# Nanobody variants against a Haloplanus Amphi-Trp protein

The starting design is a 124-residue nanobody that sits against a helix and a neighboring strand of an Amphi-Trp domain-containing protein from Haloplanus. All structures here are computer-generated, and the effects on binding are predicted from them, not measured.

Target sequence: MPESPTPDDDRTTISDEDFAEEYHVSAAEAGKFLTAVGERLQAGDDVTLSGDDWELDFAYREPVELEVEHVGGADPELEIELELSAAGDSDSTPNIG

Starting design: QVQLQESGGGLVQPGGSLRLSCAASGFTFSKYIMSWVRQAPGEGREWVSGISATSAVIDYADSVKGRFTIARDNVKNTLYLLMDSLKSDDTAVYYCAKQDAITINWNSLNSQSWGQGTQVTVSS

Numbering runs sequentially along each chain, without an antibody scheme. In the binder's CDR3, I102 pairs its backbone with target strand residues T48 and S50 and rests its side chain against the helix, while I104 meets target Y23, V25 and F33. CDR2 hydrogen-bonds to target E39 and forms a salt bridge with target K32. In CDR1, K31 pairs with target D45.

Each design is made from, and compared with, the best sequence so far, called the parent sequence. Edits always refer to the binder.

## 1. I102L and N110D

Once I102L and N110D are introduced, the nanobody is predicted to bind more weakly. Leucine keeps the strand pairing but trades target F33 for L49. Aspartate forms a salt bridge with target R11, but loses the asparagine's hydrogen bonds and approaches the like-charged target D8. Either edit could be responsible, and neither is kept.

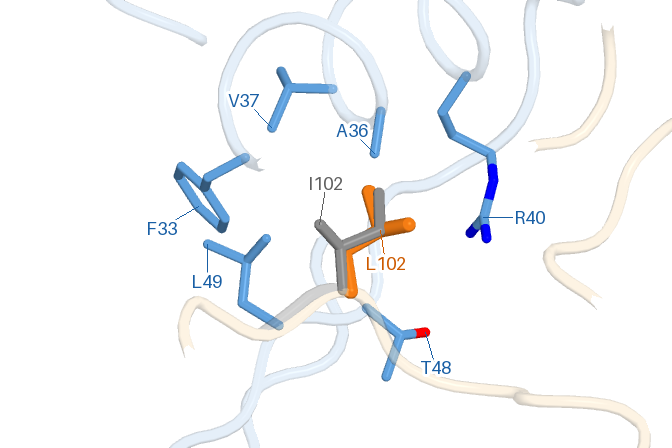
I102L near target F33, A36, V37 and L49, with the old side chain gray, the new one orange and target residues blue. Here and below, any dashes link polar atoms that lie close in one sampled model; the text goes by what most predictions agree on, which may be fewer bonds.

## 2. S55Y and I104N

Introduce S55Y and I104N and the result is a large decline in predicted binding. In the parent sequence, S55 grazes target E39 and I104 lies against target Y23, V25 and F33. The variant cannot be placed reliably, so its contacts are unknown, although a polar amide plausibly suits that hydrophobic patch poorly. Both edits are dropped.

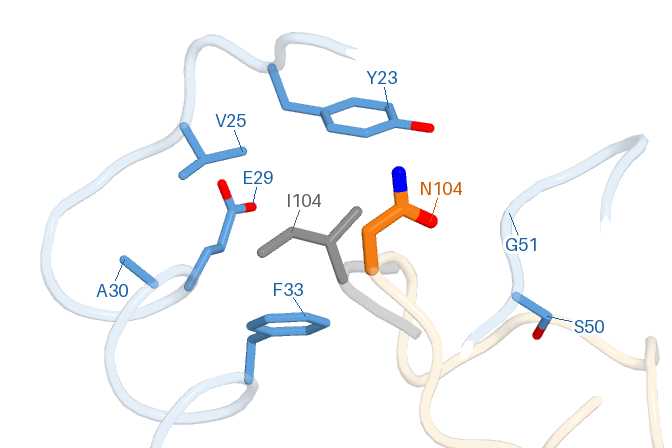
I104N with target Y23, V25, F33 and S50.

## 3. K31S, T103P and Q112L

This design models K31S, T103P and Q112L, which appear to enhance binding. Serine replaces the salt bridge to target D45 with a hydrogen bond. Proline gives up a hydrogen bond to target S50, and leucine one to target E55.

Nearby, binder I104 gains backbone pairing with target S50, and binder I102 exchanges target R40 for L49. Proline restricts the backbone and may hold CDR3 in a shape suited to the strand, but its effect is not isolated. This design becomes the parent sequence.

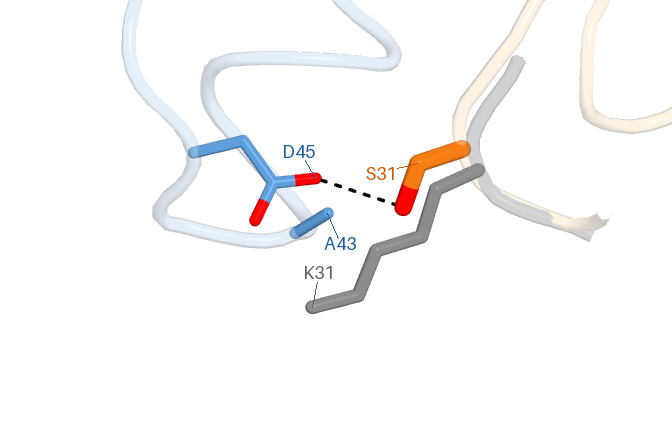
K31S beside target A43 and D45.

## 4. S31T, Y32N and N105I

With S31T, Y32N and N105I in place, predicted binding stays about level. Threonine loses the hydrogen bond to target D45, while asparagine makes one to target R40, which the tyrosine only brushed. Binder position 105, previously without a steady partner, now touches target E29. These changes may offset one another, and the parent sequence stands.

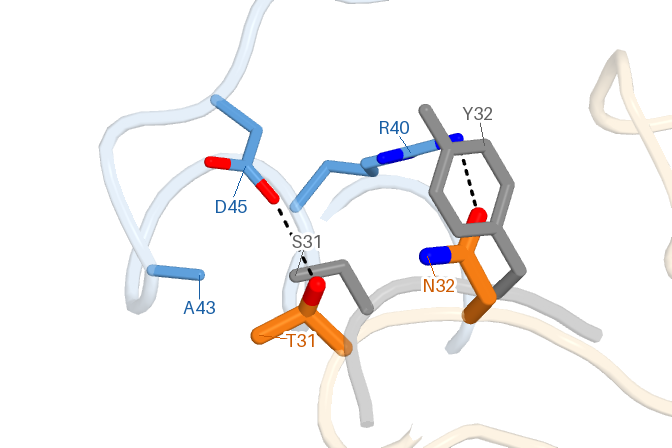
S31T and Y32N beside target R40, A43 and D45.

## 5. I102S and N110H

For I102S with N110H, the prediction is greatly reduced binding. Serine retains the backbone pairing but loses the isoleucine's contacts with target F33, A36, V37 and L49. Histidine preserves the asparagine's contacts with target R11 and D52, so the emptied hydrophobic pocket is the likelier cause. Neither edit is kept.

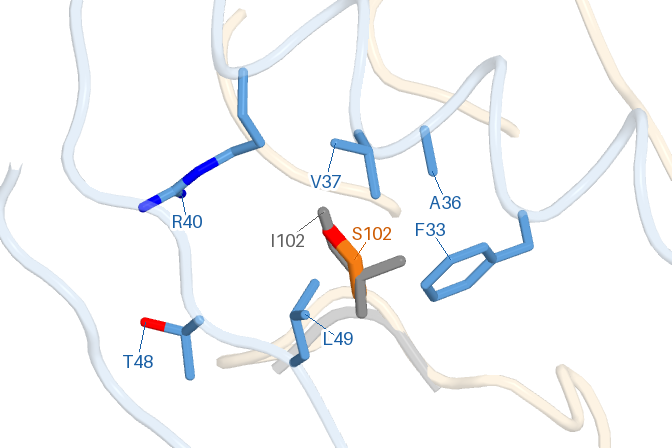
I102S among target F33, A36, V37 and L49.

## 6. N105S and S111W

Once N105S and S111W are introduced, the modeled binder is neither much tighter nor much weaker. Binder position 105 still has no steady partner. Tryptophan exchanges the serine's hydrogen bonds to target R11 and E55 for broad contact with target R11, S50, W54 and E55. Covering more surface brings no evident benefit, and the parent sequence is unchanged.

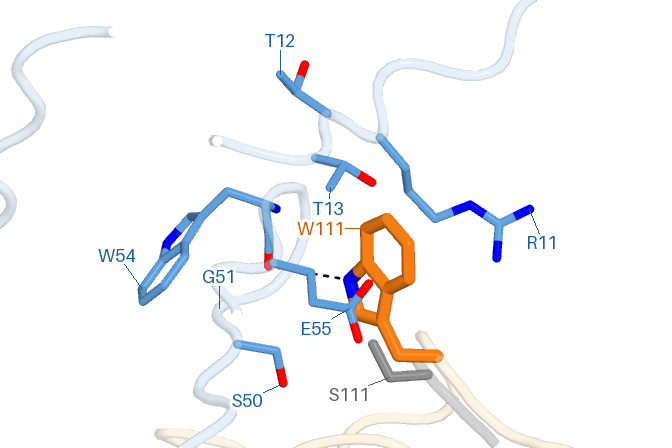
S111W with target R11, S50, W54 and E55.

## 7. T54H and N105A

Introduce T54H and N105A and computed binding declines. Histidine keeps the backbone hydrogen bond to target E39 but loses the one from the threonine hydroxyl. Binder position 105 has no lasting contact before or after, which suggests that the cost lies with the histidine, through its bulk or the lost bond. The edits are set aside.

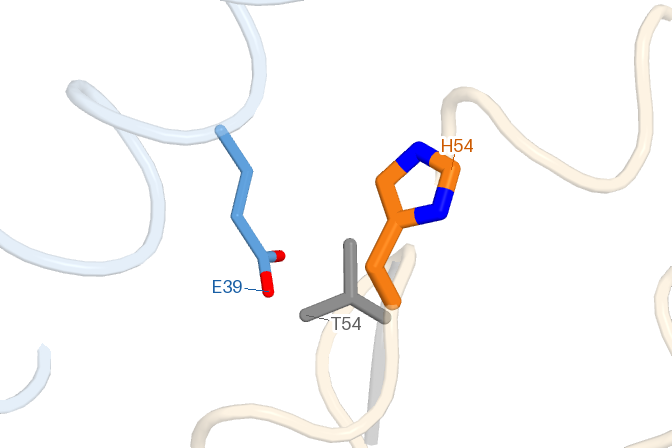
T54H beside target E39.

## 8. V57L and S111Y

Modeled here are V57L and S111Y, and they appear to impair binding. Leucine touches target K32 and T35, as valine does. Tyrosine lies against target R11, S50 and E55 without the serine's hydrogen bonds, and binder A101 loses touch with target E55. Since design 6 accommodates tryptophan at 111, suspicion falls on leucine, though its contacts show no defect. Neither edit is retained.

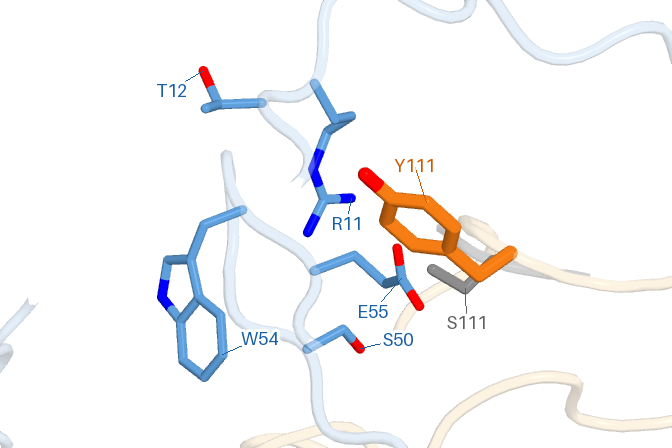
S111Y with target R11, S50 and E55.

## 9. Y32Q, I102A and I104M

With Y32Q, I102A and I104M in place, predicted binding falls sharply. Alanine still reaches target A36 and V37, but no longer F33 or L49. Methionine preserves the contacts of binder I104, and glutamine loses only a glancing touch on target R40. An underfilled pocket at binder position 102 is again the simplest reading, and the parent sequence stays.

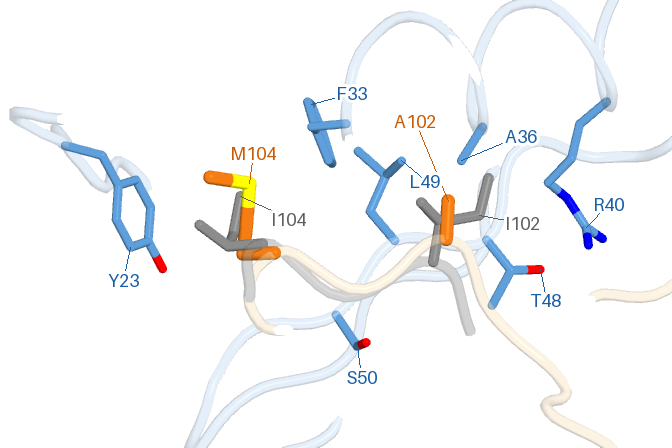
I102A and I104M among target Y23, F33, A36 and L49.

## 10. V57E and I104H

The predicted call for V57E with I104H is reduced binding. Glutamate remains against target K32 and T35 without forming a salt bridge. Histidine keeps target Y23 and the backbone pairing, but leaves target F33 for G51. Both edits put polar groups where aliphatic ones sat, so either may contribute. Both are dropped.

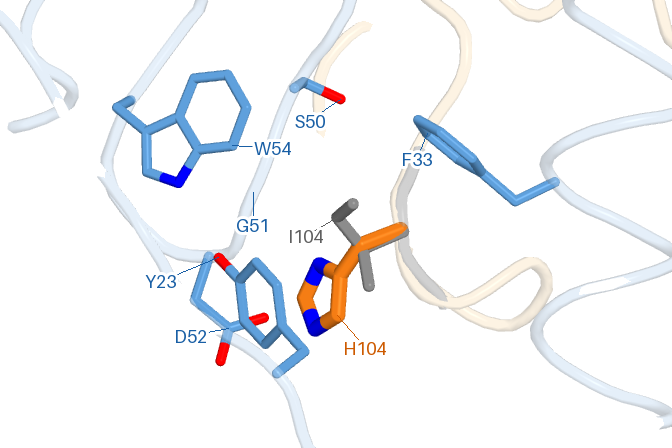
I104H near target Y23, F33, S50 and G51.

## 11. V57W, D59W and S111Q

Once V57W, D59W and S111Q are introduced, the nanobody becomes a far weaker binder in the prediction. Binder W57 keeps the valine's partners, target K32 and T35, while W59 leans on that lysine without the aspartate's salt bridge. Glutamine touches target S50 in place of hydrogen bonding to target R11 and E55. Lost charge pairing and crowding along the helix are plausible causes. None of the edits is kept.

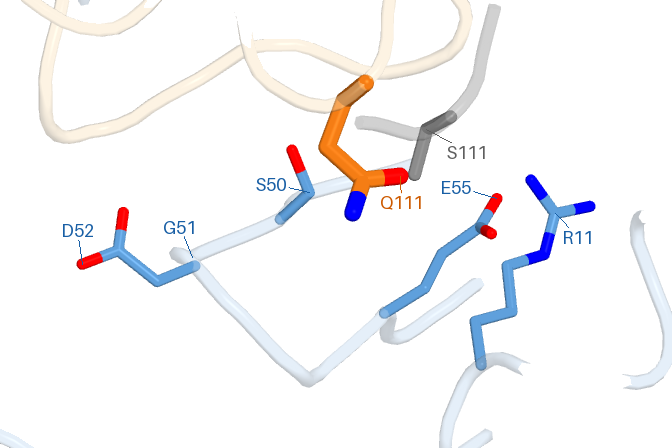
S111Q with target R11, S50 and E55.

## 12. S31E and N110R

Introduce S31E and N110R and there is little shift in expected binding. Glutamate forms a salt bridge with target R40 but puts negative charge near target D45, the serine's former partner. Arginine leaves target R11 for the acidic target residues D8, D10 and D52, forming a salt bridge with D10. Repulsion and the cost of shedding water may cancel the new attractions. The parent sequence stands.

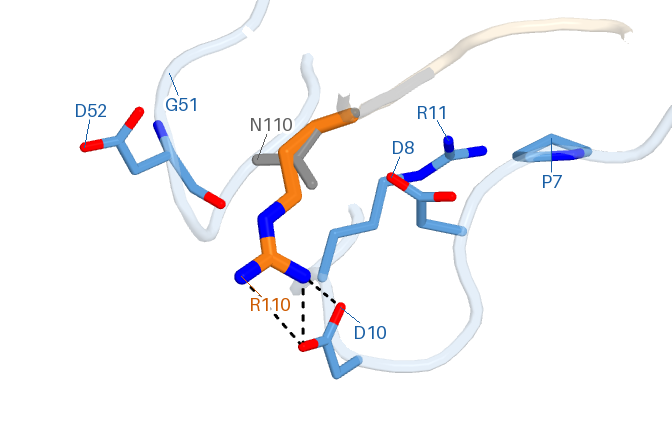
N110R near target D8, D10, R11 and D52.

## 13. D100Y, A101D and S111Q

This design models D100Y, A101D and S111Q, which appear to weaken binding. Tyrosine makes fuller contact with target T48, and glutamine keeps a hydrogen bond to target E55 but not to R11. The new aspartate gains a salt bridge with target R11 and a hydrogen bond to target S50, while losing the alanine's contacts with target L49 and E55. Partly burying a charge may cost more than these bonds return, though the contacts do not settle it. The edits are dropped.

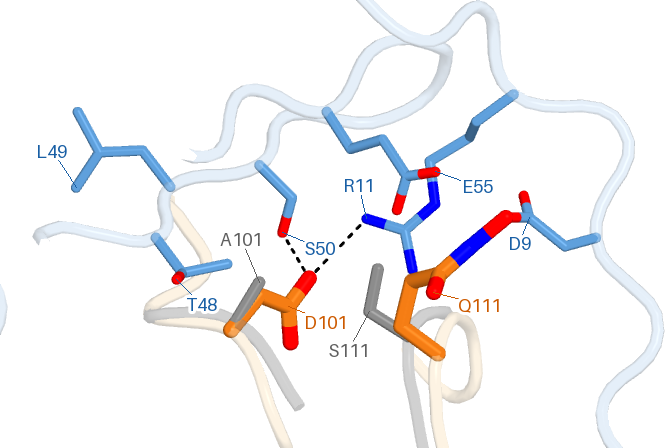
A101D and S111Q with target R11, T48, S50 and E55.

## 14. T54N and S111L

With T54N and S111L in place, computed binding holds roughly steady. Asparagine loses the side-chain hydrogen bond to target E39, and leucine rests against target R11 and E55 instead of hydrogen bonding to them. The threonine's bond thus looks dispensable here, making size a likelier problem for histidine in design 7. The parent sequence is retained.

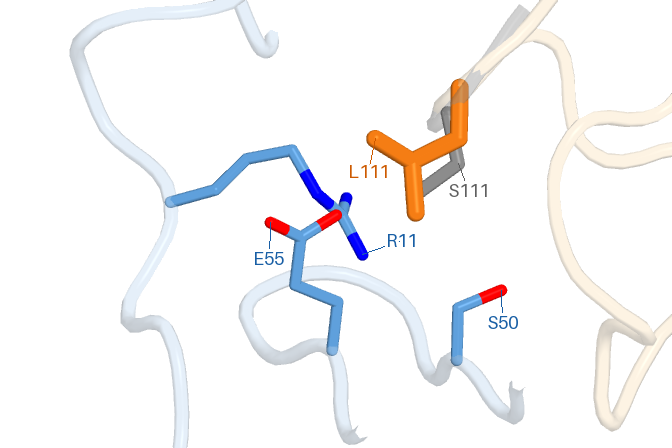
S111L beside target R11, S50 and E55.

## 15. S31K and A53Y

For S31K with A53Y, the prediction is enhanced binding. Lysine, the starting residue at 31, makes a backbone hydrogen bond with target R40 in place of the serine's bond to target D45. Tyrosine loses the alanine's backbone bond to target E39 but spreads across target A36, E39 and R40, and binder A56 takes over close packing against that glutamate from binder T54.

An aromatic ring can cover the nonpolar stems of charged helix residues, which may explain the gain, although the edits are not tested apart. Both enter the parent sequence.

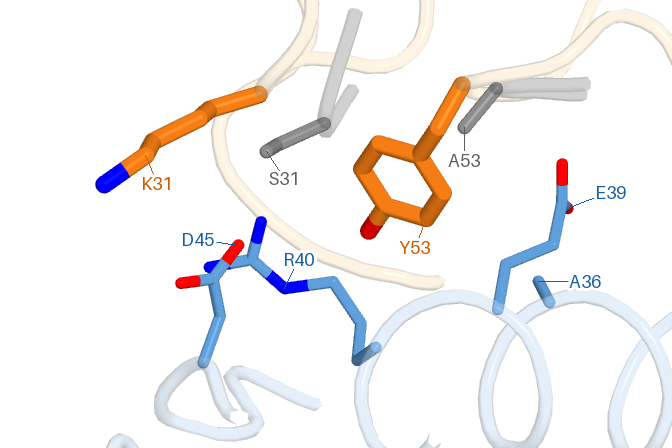
A53Y and S31K with target A36, E39, R40 and D45.

## 16. Y53V, A56Y and I104R

Once Y53V, A56Y and I104R are introduced, modeled binding becomes much weaker. Valine regains the backbone bond to target E39 but gives up target A36 and R40, and the new tyrosine meets target T35 instead of E39. Arginine loses target F33 and forms a salt bridge with target D52. That charge pair seems a poor exchange for the nonpolar contact lost in both loops. None of the edits is kept.

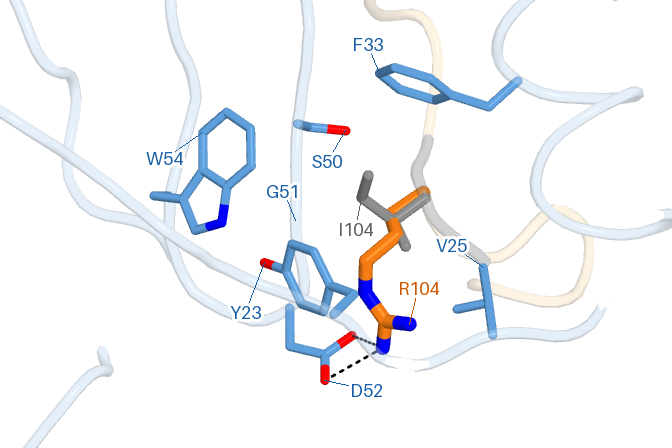
I104R near target Y23, F33, S50 and D52.

## 17. W106F and S111G

Introduce W106F and S111G and predicted binding improves. Phenylalanine lies against target K32, as tryptophan does. Glycine sheds the hydrogen bonds to target R11 and E55 and only skims the arginine. Elsewhere, binder I104 gains target W54, and binder D59 comes near the like-charged target E29. These contacts do not clearly explain the gain, though smaller residues may let CDR3 settle more comfortably. Both edits are carried forward.

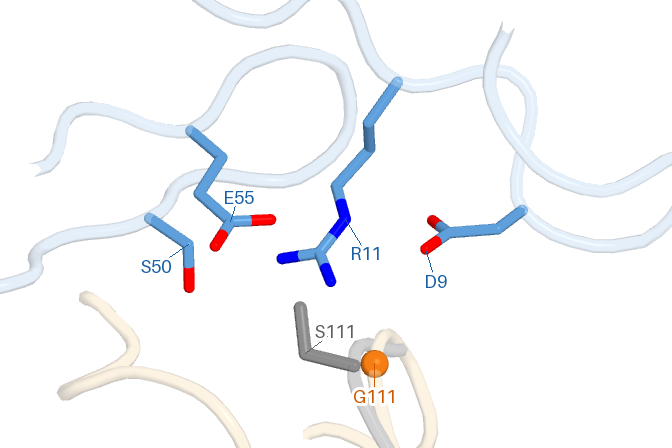
S111G with target D9, R11, S50 and E55.

## 18. S52Y and I102L

Modeled here are S52Y and I102L, and they appear to impair binding severely. In the parent sequence, S52 hydrogen-bonds to target E39 and I102 sits among target F33, A36, V37 and L49. No dependable placement emerges for the variant. Tyrosine may be too large for the serine's place, and leucine also features in the unfavorable design 1, but the cause is unresolved. Both edits are dropped.

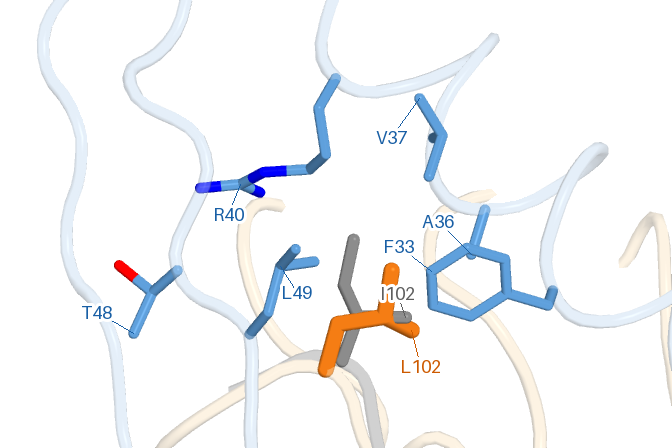
I102L with target F33, A36, V37 and L49.

## 19. S55G and N110Y

With S55G and N110Y in place, predicted binding stays about the same. Binder position 55 only grazes target E39 with either residue. Tyrosine moves the contact at 110 from target R11 to D52, and binder D100 comes near the like-charged target E55. Both edited positions seem tolerant, and the parent sequence is unchanged.

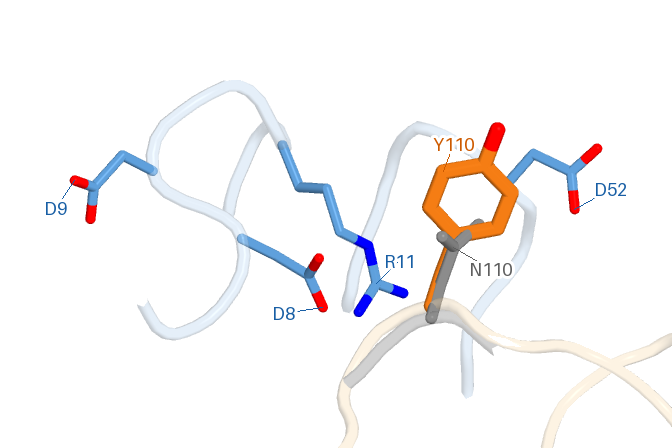
N110Y near target D8, D9, R11 and D52.

## The resulting design

Design 17 ranks best overall, with predicted binding far better than that of the start and a confidently modeled interface. It differs from the start by A53Y, T103P, W106F, S111G and Q112L, with position 31 back at lysine.

Final sequence: QVQLQESGGGLVQPGGSLRLSCAASGFTFSKYIMSWVRQAPGEGREWVSGISYTSAVIDYADSVKGRFTIARDNVKNTLYLLMDSLKSDDTAVYYCAKQDAIPINFNSLNGLSWGQGTQVTVSS

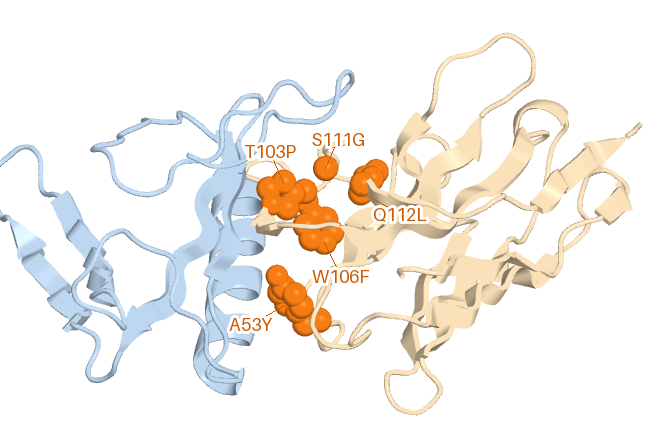
The whole final complex, with the target pale blue, the binder pale orange and side chains that differ from the start as orange spheres.

## What this target wants from a binder

The predictions favor a CDR3 that pairs its backbone with target T48 and S50 and fills the adjoining hydrophobic surface. Binder I102 sits among target F33, A36, V37 and L49, while binder I104 meets target Y23, F33 and W54. Every design replacing either isoleucine ranks lower, though always alongside other edits. The favored loop also has a small A101, P103, an aromatic F106 against target K32, and G111.

Along the helix, the predictions favor an aromatic residue at binder position 53, small polar residues at 52 and 54 facing target E39, a compact valine at 57, and aspartate at 59 opposite target K32. Binder positions 31, 105, 110 and 111 accept varied side chains.

The changes to avoid, by these predictions, are shrinking or reshaping I102, placing polar or charged groups at 104, and adding bulk at 52, 54, 57 or 59. New salt bridges at the margins bring no evident gain and do not appear to make up for lost hydrophobic contact.